Side-chain swaps in a minibinder against a bacterial nuclear transport factor 2 family protein

The site on this bacterial nuclear transport factor 2 family protein posed a mixed chemical problem: a binder had to cover a cluster of phenylalanines and leucines while accommodating the histidines, serines and aspartate nearby. All structures and binding effects described here were predictions from computer-built interfaces, and none was measured.

Target sequence: MRLRSTFLSLSTTAAILFSGSSTASTPKLNEEIKAADNAFFSAFNSCDIEKIANLFSKDLEFYHDISGLKGYEENIIATKELCARNLGLTRTLNEDSHRVFPVKNFGAIQVGEHTFCHEVNGVNDCGTFDFTHIWKQTEDGWRLYRVVSYGH

Starting 64-residue binder: YDEEELEAYRRELKRIRRRYPEEFASGSVDFEAVLRYMKRKFPGFDPEIVEGMLLFFILLSQIF

The two are predicted to dock like this:
Amino acid sequence: MRLRSTFLSLSTTAAILFSGSSTASTPKLNEEIKAADNAFFSAFNSCDIEKIANLFSKDLEFYHDISGLKGYEENIIATKELCARNLGLTRTLNEDSHRVFPVKNFGAIQVGEHTFCHEVNGVNDCGTFDFTHIWKQTEDGWRLYRVVSYGH
Amino acid sequence: YDEEELEAYRRELKRIRRRYPEEFASGSVDFEAVLRYMKRKFPGFDPEIVEGMLLFFILLSQIF
């Protein structure tokens, strides 16, 4: 009489859960970065210095083709001084130009076109420029990590 | 103002910035001297617009 040993197959039910981890497609990351951009520049357009300072990464590097490289503290000072002028300066993203690329385990590269406007006696004085932003993903949201501003 | 006139103004400011690159990089531009020159060069522009556009050009050279 042959007794067959019934080996119980190991049922590995691996529930592969990506809880909050961004394995997201380009469309989801694109919307996240557009929302971060809107939050930052809404704060900029309303001169909310405390919110702007919170949305900069503390190790910010701002590369400007005319004025050179400036860090976090220099950019906070410059933003305060700009806001004190009370010029009504606004920044607008050209949403059709907006493209986002992931930086694995770090954040995202945002490229696009934006326009800065200043009104003088009913005349809208505007400049339109290409930009590159690098966003850092943190536990508390997105932070602006690197700015590359050029074509001035 | 039409766009071609505004672009001529901006082109002249870019020419000045190329001549004084250290002053624009550091924000040490002699604002009053440049303003007098631009008013003379563009006498058909409202003086307040000449001044406002110069200020904005300097700011864009520094911040954005």

The binder's fourth helix, ending in a short tail, supplied most of the starting interface, while R10 and R17 reached the target from its first helix. Each mutant was built on, and compared with, the incumbent, the best design up to that point.

With R17Y, E48A, Q62I and F64H, the binder's affinity was predicted to fall sharply. No reliable pose emerged, so only the old contacts offered clues. Binder F64 had rested against target F44, L82, L89 and F116, a greasy setting probably ill suited to histidine. The other three residues had all made hydrogen bonds, however, and no single swap could be blamed.

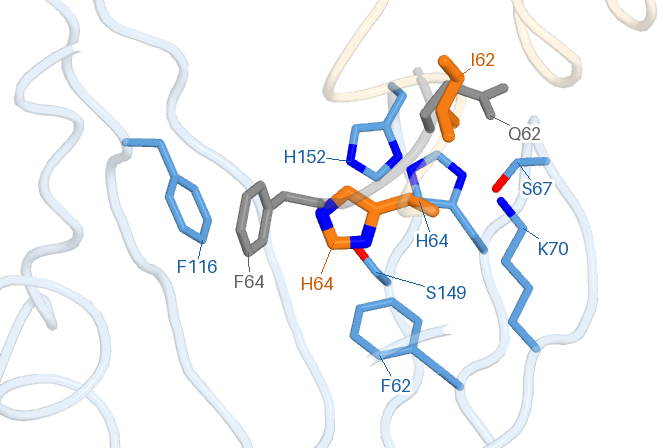
F64H and Q62I overlaid on the earlier pose near target F62, S67 and F116, with old side chains gray, new ones orange and target residues blue. Each close-up shows one of several predicted models, with close polar atoms joined by dashes; the text counts only contacts that most of the models share.

The computed affinity of the D46Q, L59I and I63V mutant came out ahead of the incumbent's. Binder I59 kept leucine's contact with target L82, the shorter V63 only grazed target H64 and A78, and loop position 46 stayed at the fringe of target N121. These contacts did not explain the gain. All three swaps were carried forward.

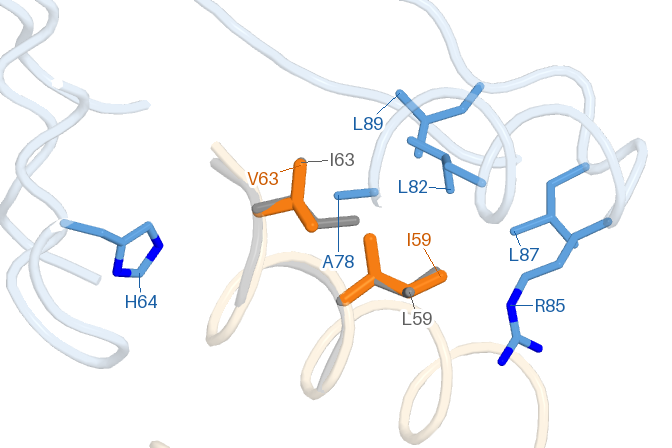
I63V and L59I beside target H64, A78, L82 and R85.

The Y1I, R17W and L55Y mutant looked like a far worse binder than the incumbent in the model, and it could not be placed with confidence. Previously, binder Y1 had met target V123, binder L55 had met target L87, and binder R17 had lain against target I66 while bonding to the H152 backbone. Bulky rings at 17 or 55 may have fitted poorly.

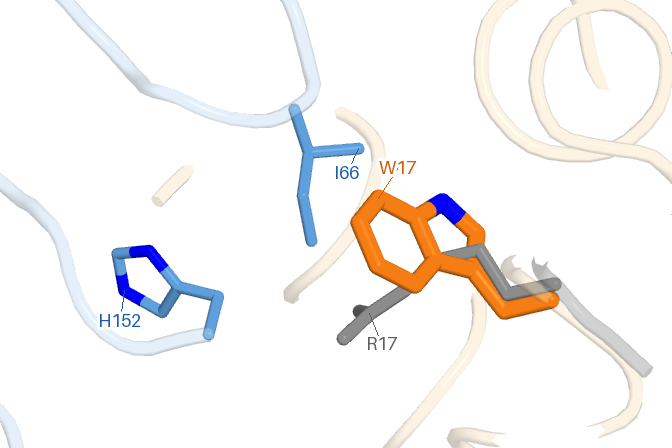
R17W with target I66 and H152.

When the binder carried I49L alone, its predicted affinity dropped steeply. On the fourth helix, I49 had packed against target V120 and V123, whereas leucine merely brushed V120. The pose shifted, and binder F56, Q62 and F64 lost contacts with target C117, S67 and L82, respectively. In this background, moving a side-chain branch apparently disturbed the seating of the whole helix.

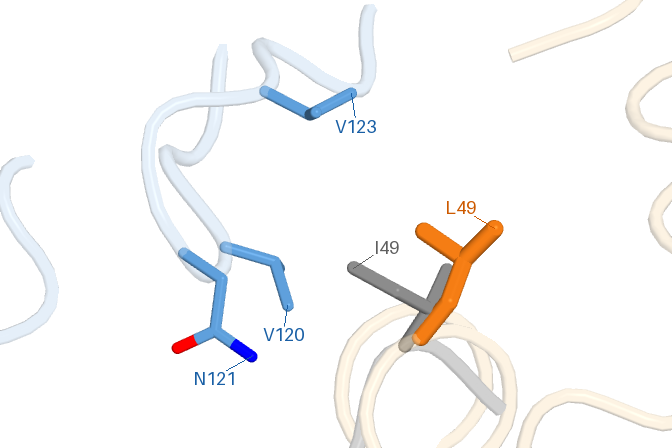
I49L next to target V120, N121 and V123.

Set against the incumbent, the modelled affinity of the R17M, A25G and L60D mutant came out far behind. Binder L60 had nestled against target F116 and F129. Aspartate gave up F116 and, despite a new hydrogen bond to target H152, probably paid for bringing a charge among aromatic rings. Binder M17 lost arginine's packing and hydrogen bond, while position 25 in the second helix remained marginal.

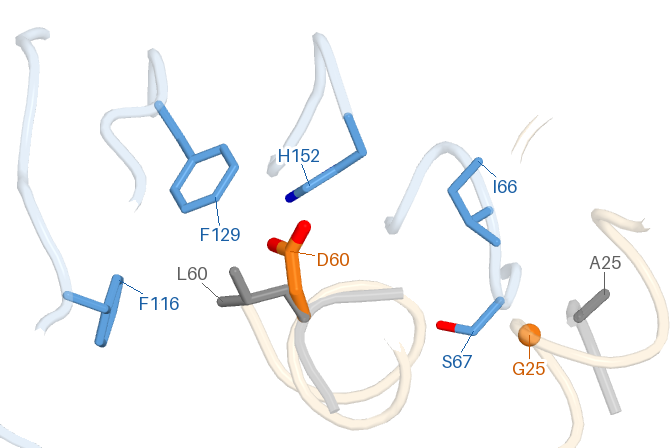
L60D and A25G with target I66, S67, F116, F129 and H152.

The L60M mutant was predicted to be a better binder than the incumbent. Like leucine, this fourth-helix methionine touched target F116 and F129 and kept a backbone hydrogen bond to target H64. Since the partners were unchanged, the reason could only be inferred: a flexible chain with a polarizable sulfur may have fitted the rings more closely. M60 was retained.

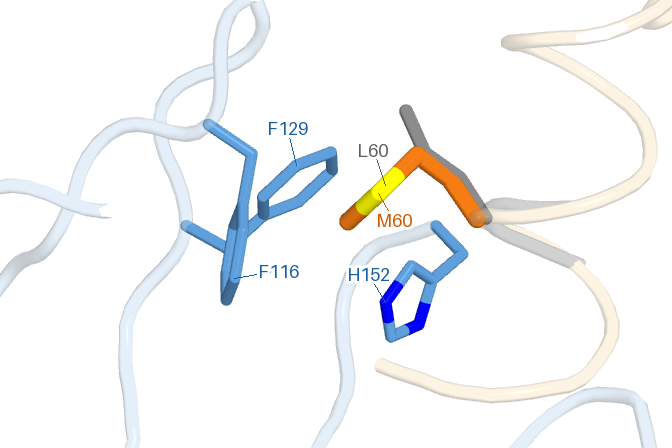
L60M beside target F116, F129 and H152.

With A25E, F56D and I59Q, the binder's computed affinity fell a long way. Binder F56 had spread across target L89, F116, C117, H118, D125 and C126. Aspartate held only H118 and sat close to the like charge of D125. Binder Q59 traded target L82 for R85, and backbone hydrogen bonds from binder M60 and Q62 disappeared. Gains that included a salt bridge between binder E25 and target K70 evidently did not compensate.

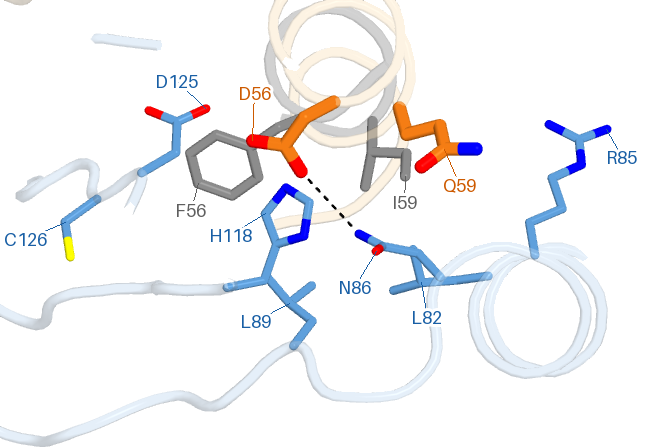
F56D and I59Q among target L82, R85, L89, H118 and D125.

The predicted affinity of the S61I mutant trailed the incumbent's. Isoleucine still lay against target I66 and added backbone hydrogen bonds to target H64 and S67. Next door, though, binder Q62 switched its backbone bond from target S67 to K70, and binder F56 lost target C117. The bulkier side chain may have nudged the helix end into a less favorable position.

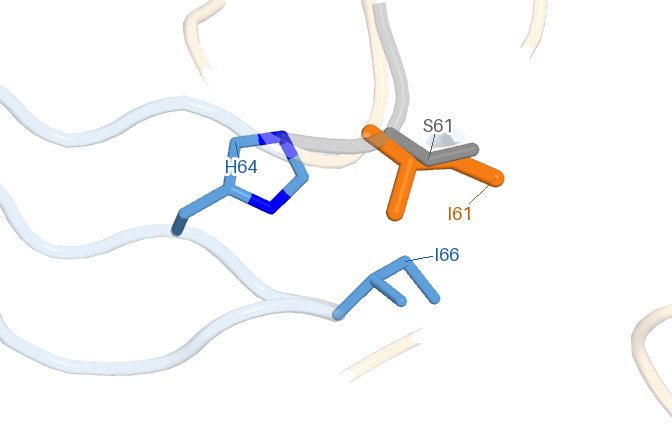
S61I with target H64 and I66.

The R10H, Q62V and F64P mutant looked, by prediction, like a much weaker binder than the incumbent, and it yielded no trustworthy pose. The swaps removed the arginine that paired with target D125 and the ring that met target F44, L82 and F116. Proline also lacks a backbone NH, which could have upset the tail's hydrogen bonding to target S149 and H152.

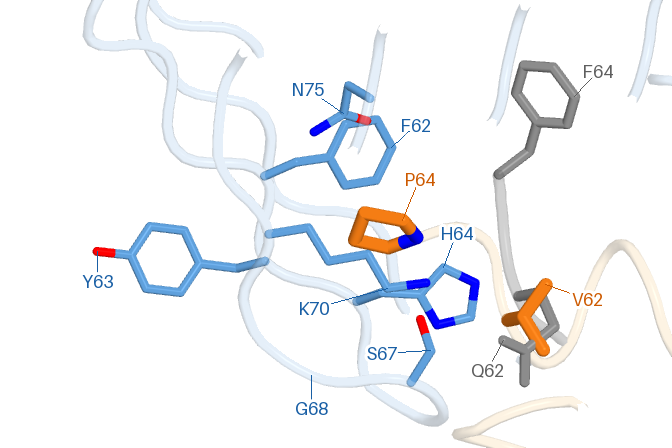
F64P and Q62V overlaid on the earlier pose near target F62, H64, S67 and K70.

When the binder carried Q46D, I49L, I59L and F64W, its predicted affinity rose. The terminal tryptophan kept target F44 and F116, left L82, and reached the target's F40, F41, F56 and F62 with its backbone hydrogen bonds intact. Of the two restored starting residues, D46 bonded to target N121 and L59 lay against target L82 and R85. Binder R10 also gained a bond to the backbone of target C126.

All four swaps entered the incumbent, including I49L, which had fared badly alone. Here L49 contacted both target V120 and V123, suggesting that its fit depended on the rest of the interface.

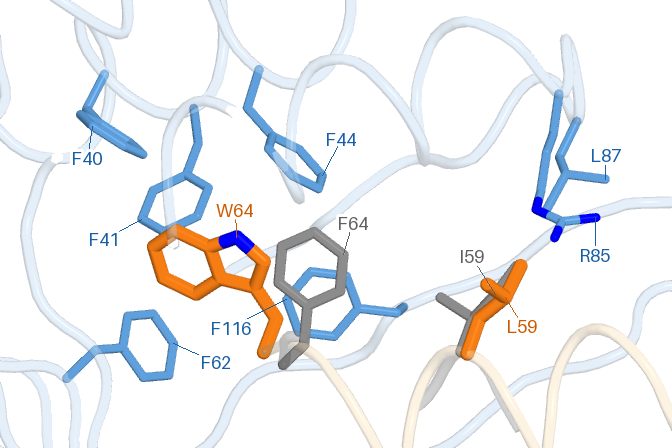
F64W and I59L with target F40, F41, F44, F62, R85 and F116.

The computed affinity of the W64F mutant came out behind the incumbent's. Phenylalanine preserved the backbone bonds to target S149 and H152, but its packing shrank to target F44, L82 and F116. This reversal isolated position 64 and supported a contribution from tryptophan itself, most likely because its larger ring filled more of the aromatic pocket.

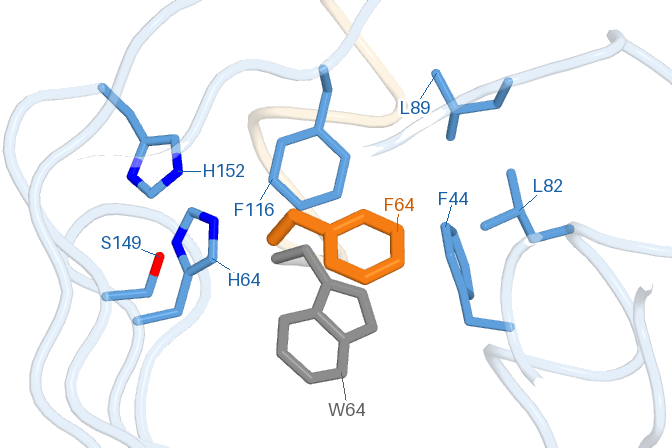
W64F among target F44, L82, F116, S149 and H152.

In the model, the R10L, E48K and L49Y mutant looked like a far poorer binder than the incumbent. Its placement was too uncertain for new contacts to be read. Leucine could not reproduce binder R10's salt bridge to target D125, lysine reversed the charge of a residue that had bonded to target N121, and tyrosine may have been too large beside target V120 and V123.

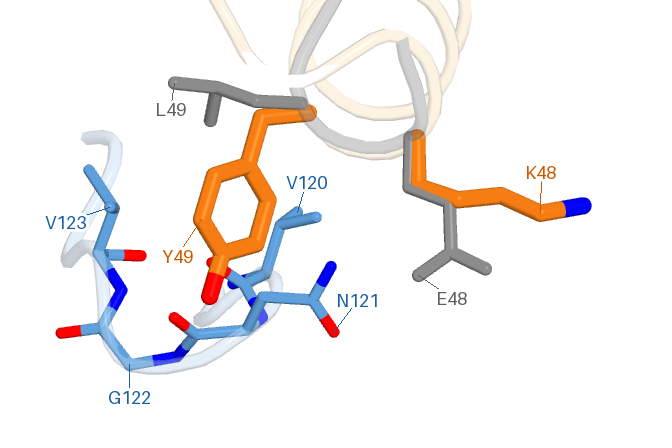
E48K and L49Y overlaid on the earlier pose near target V120, N121 and V123.

With R17K, D46V, M53R and S61M, affinity was expected to fall markedly, and no dependable complex was obtained. Valine could not make the side-chain hydrogen bond that binder D46 had offered target N121, and methionine added bulk where binder S61 had met target I66. Binder M53 had lain against target D125, but any attraction an arginine offered there did not rescue the combination.

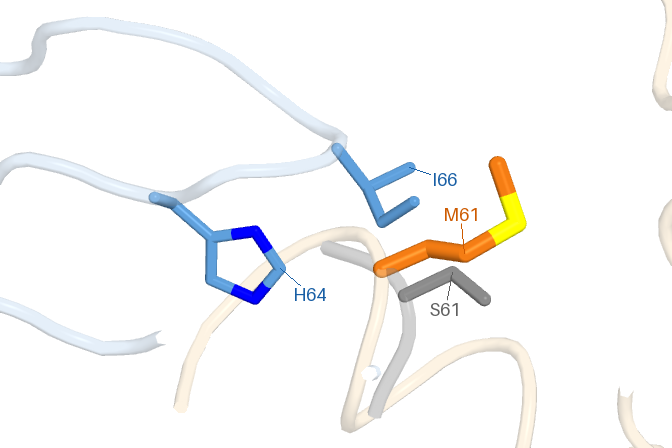
S61M beside target H64 and I66.

The predicted affinity of the single R17K mutant came out below the incumbent's. Lysine kept both the packing against target I66 and the hydrogen bond to the backbone of target H152, although binder S61 lost its own contact with I66. Positive charge alone thus seemed insufficient, and arginine's longer reach and flat guanidinium group may have suited this edge better.

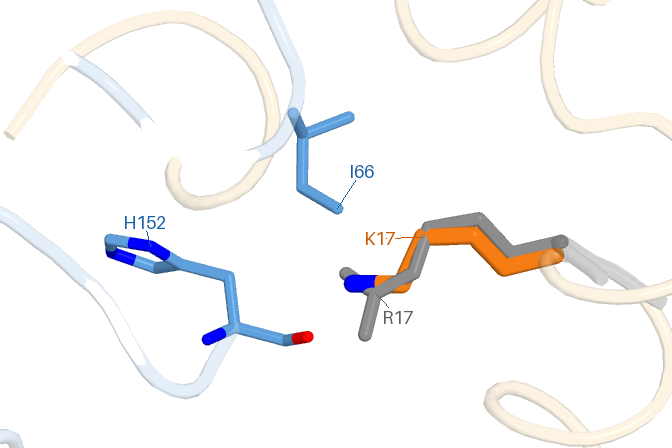
R17K next to target I66 and H152.

The L59A, S61N, V63L and W64F mutant was modelled as a far worse binder than the incumbent. Binder A59 lost target R85 and scarcely reached L82, while binder F64 lost the target's F40 and F56. Binder N61 stayed against target I66, and binder L63 made fuller contact with target A78, T79 and L82. That added packing apparently could not offset the losses.

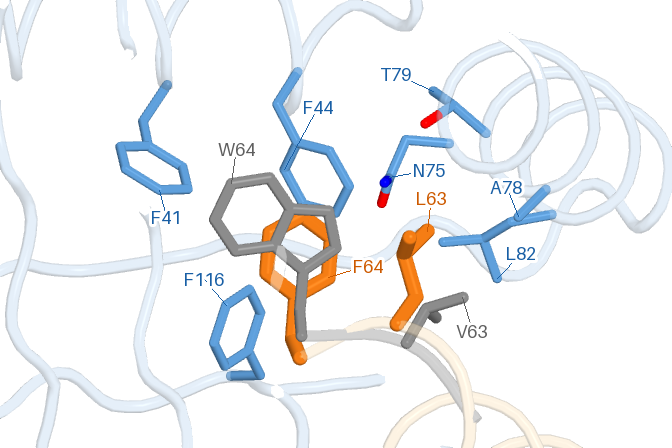
W64F and V63L with target F41, F44, A78, T79, L82 and F116.

When the binder carried G52H, S61F and W64I, its computed affinity fell heavily. Of the target phenylalanines that tryptophan had touched, isoleucine retained only F116. Binder H52 gained packing with target L87 and V120, and binder F61 with target H64 and H152. Contacts outside the pocket seemed a poor exchange for filling it, though either larger residue might also have caused strain.

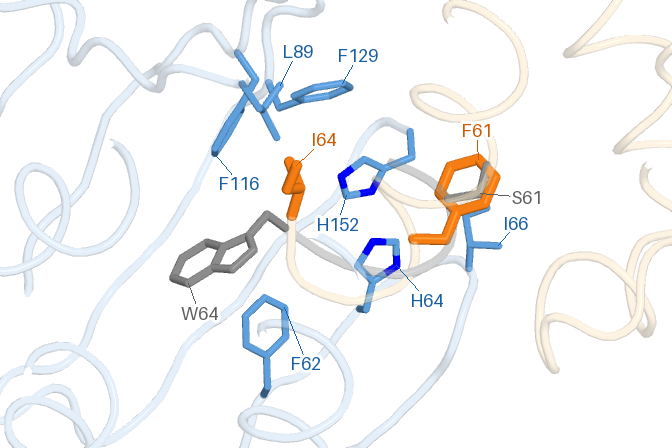
W64I and S61F among target F62, H64, I66, F116 and H152.

The best design overall was the incumbent established by Q46D, I49L, I59L and F64W. It differed from the start by I49L, L60M, I63V and F64W, had a confidently modelled interface, and was predicted to bind far better.

Final sequence: YDEEELEAYRRELKRIRRRYPEEFASGSVDFEAVLRYMKRKFPGFDPELVEGMLLFFILMSQVW

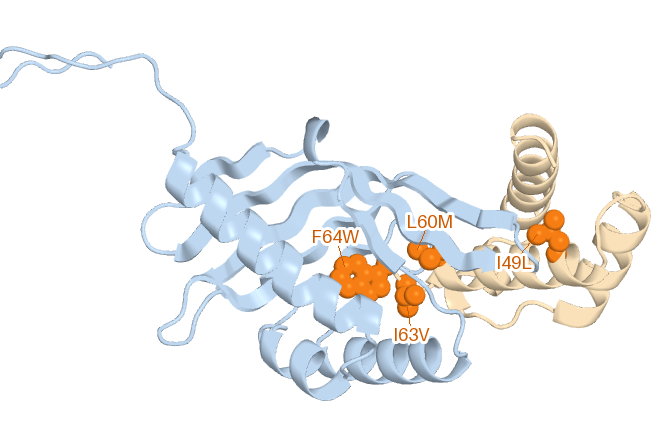
The whole final complex, with the target pale blue, the binder pale orange and side chains that differ from the start as orange spheres.

Taken together, the predictions favored a large aromatic residue at binder position 64, with tryptophan ahead of phenylalanine in the target's phenylalanine pocket. They also favored methionine over leucine at 60, against target F116 and F129, arginine over lysine at 17, and serine over isoleucine at 61, beside target I66. Each of these preferences rested on a single swap.

With less certainty, since the evidence came from combined swaps, they favored keeping binder F56 against target L89, F116 and H118, leucine or isoleucine at 59 against target L82, and binder R10 paired with target D125. The best model also had polar residues at 46 and 48 by target N121, and an aliphatic residue at 49 whose fit to target V120 and V123 depended on context. The predictions disfavored mutants that put aspartate at binder 56 or 60, shrank residue 64, enlarged residue 61 or replaced either interface arginine, even when new contacts appeared elsewhere.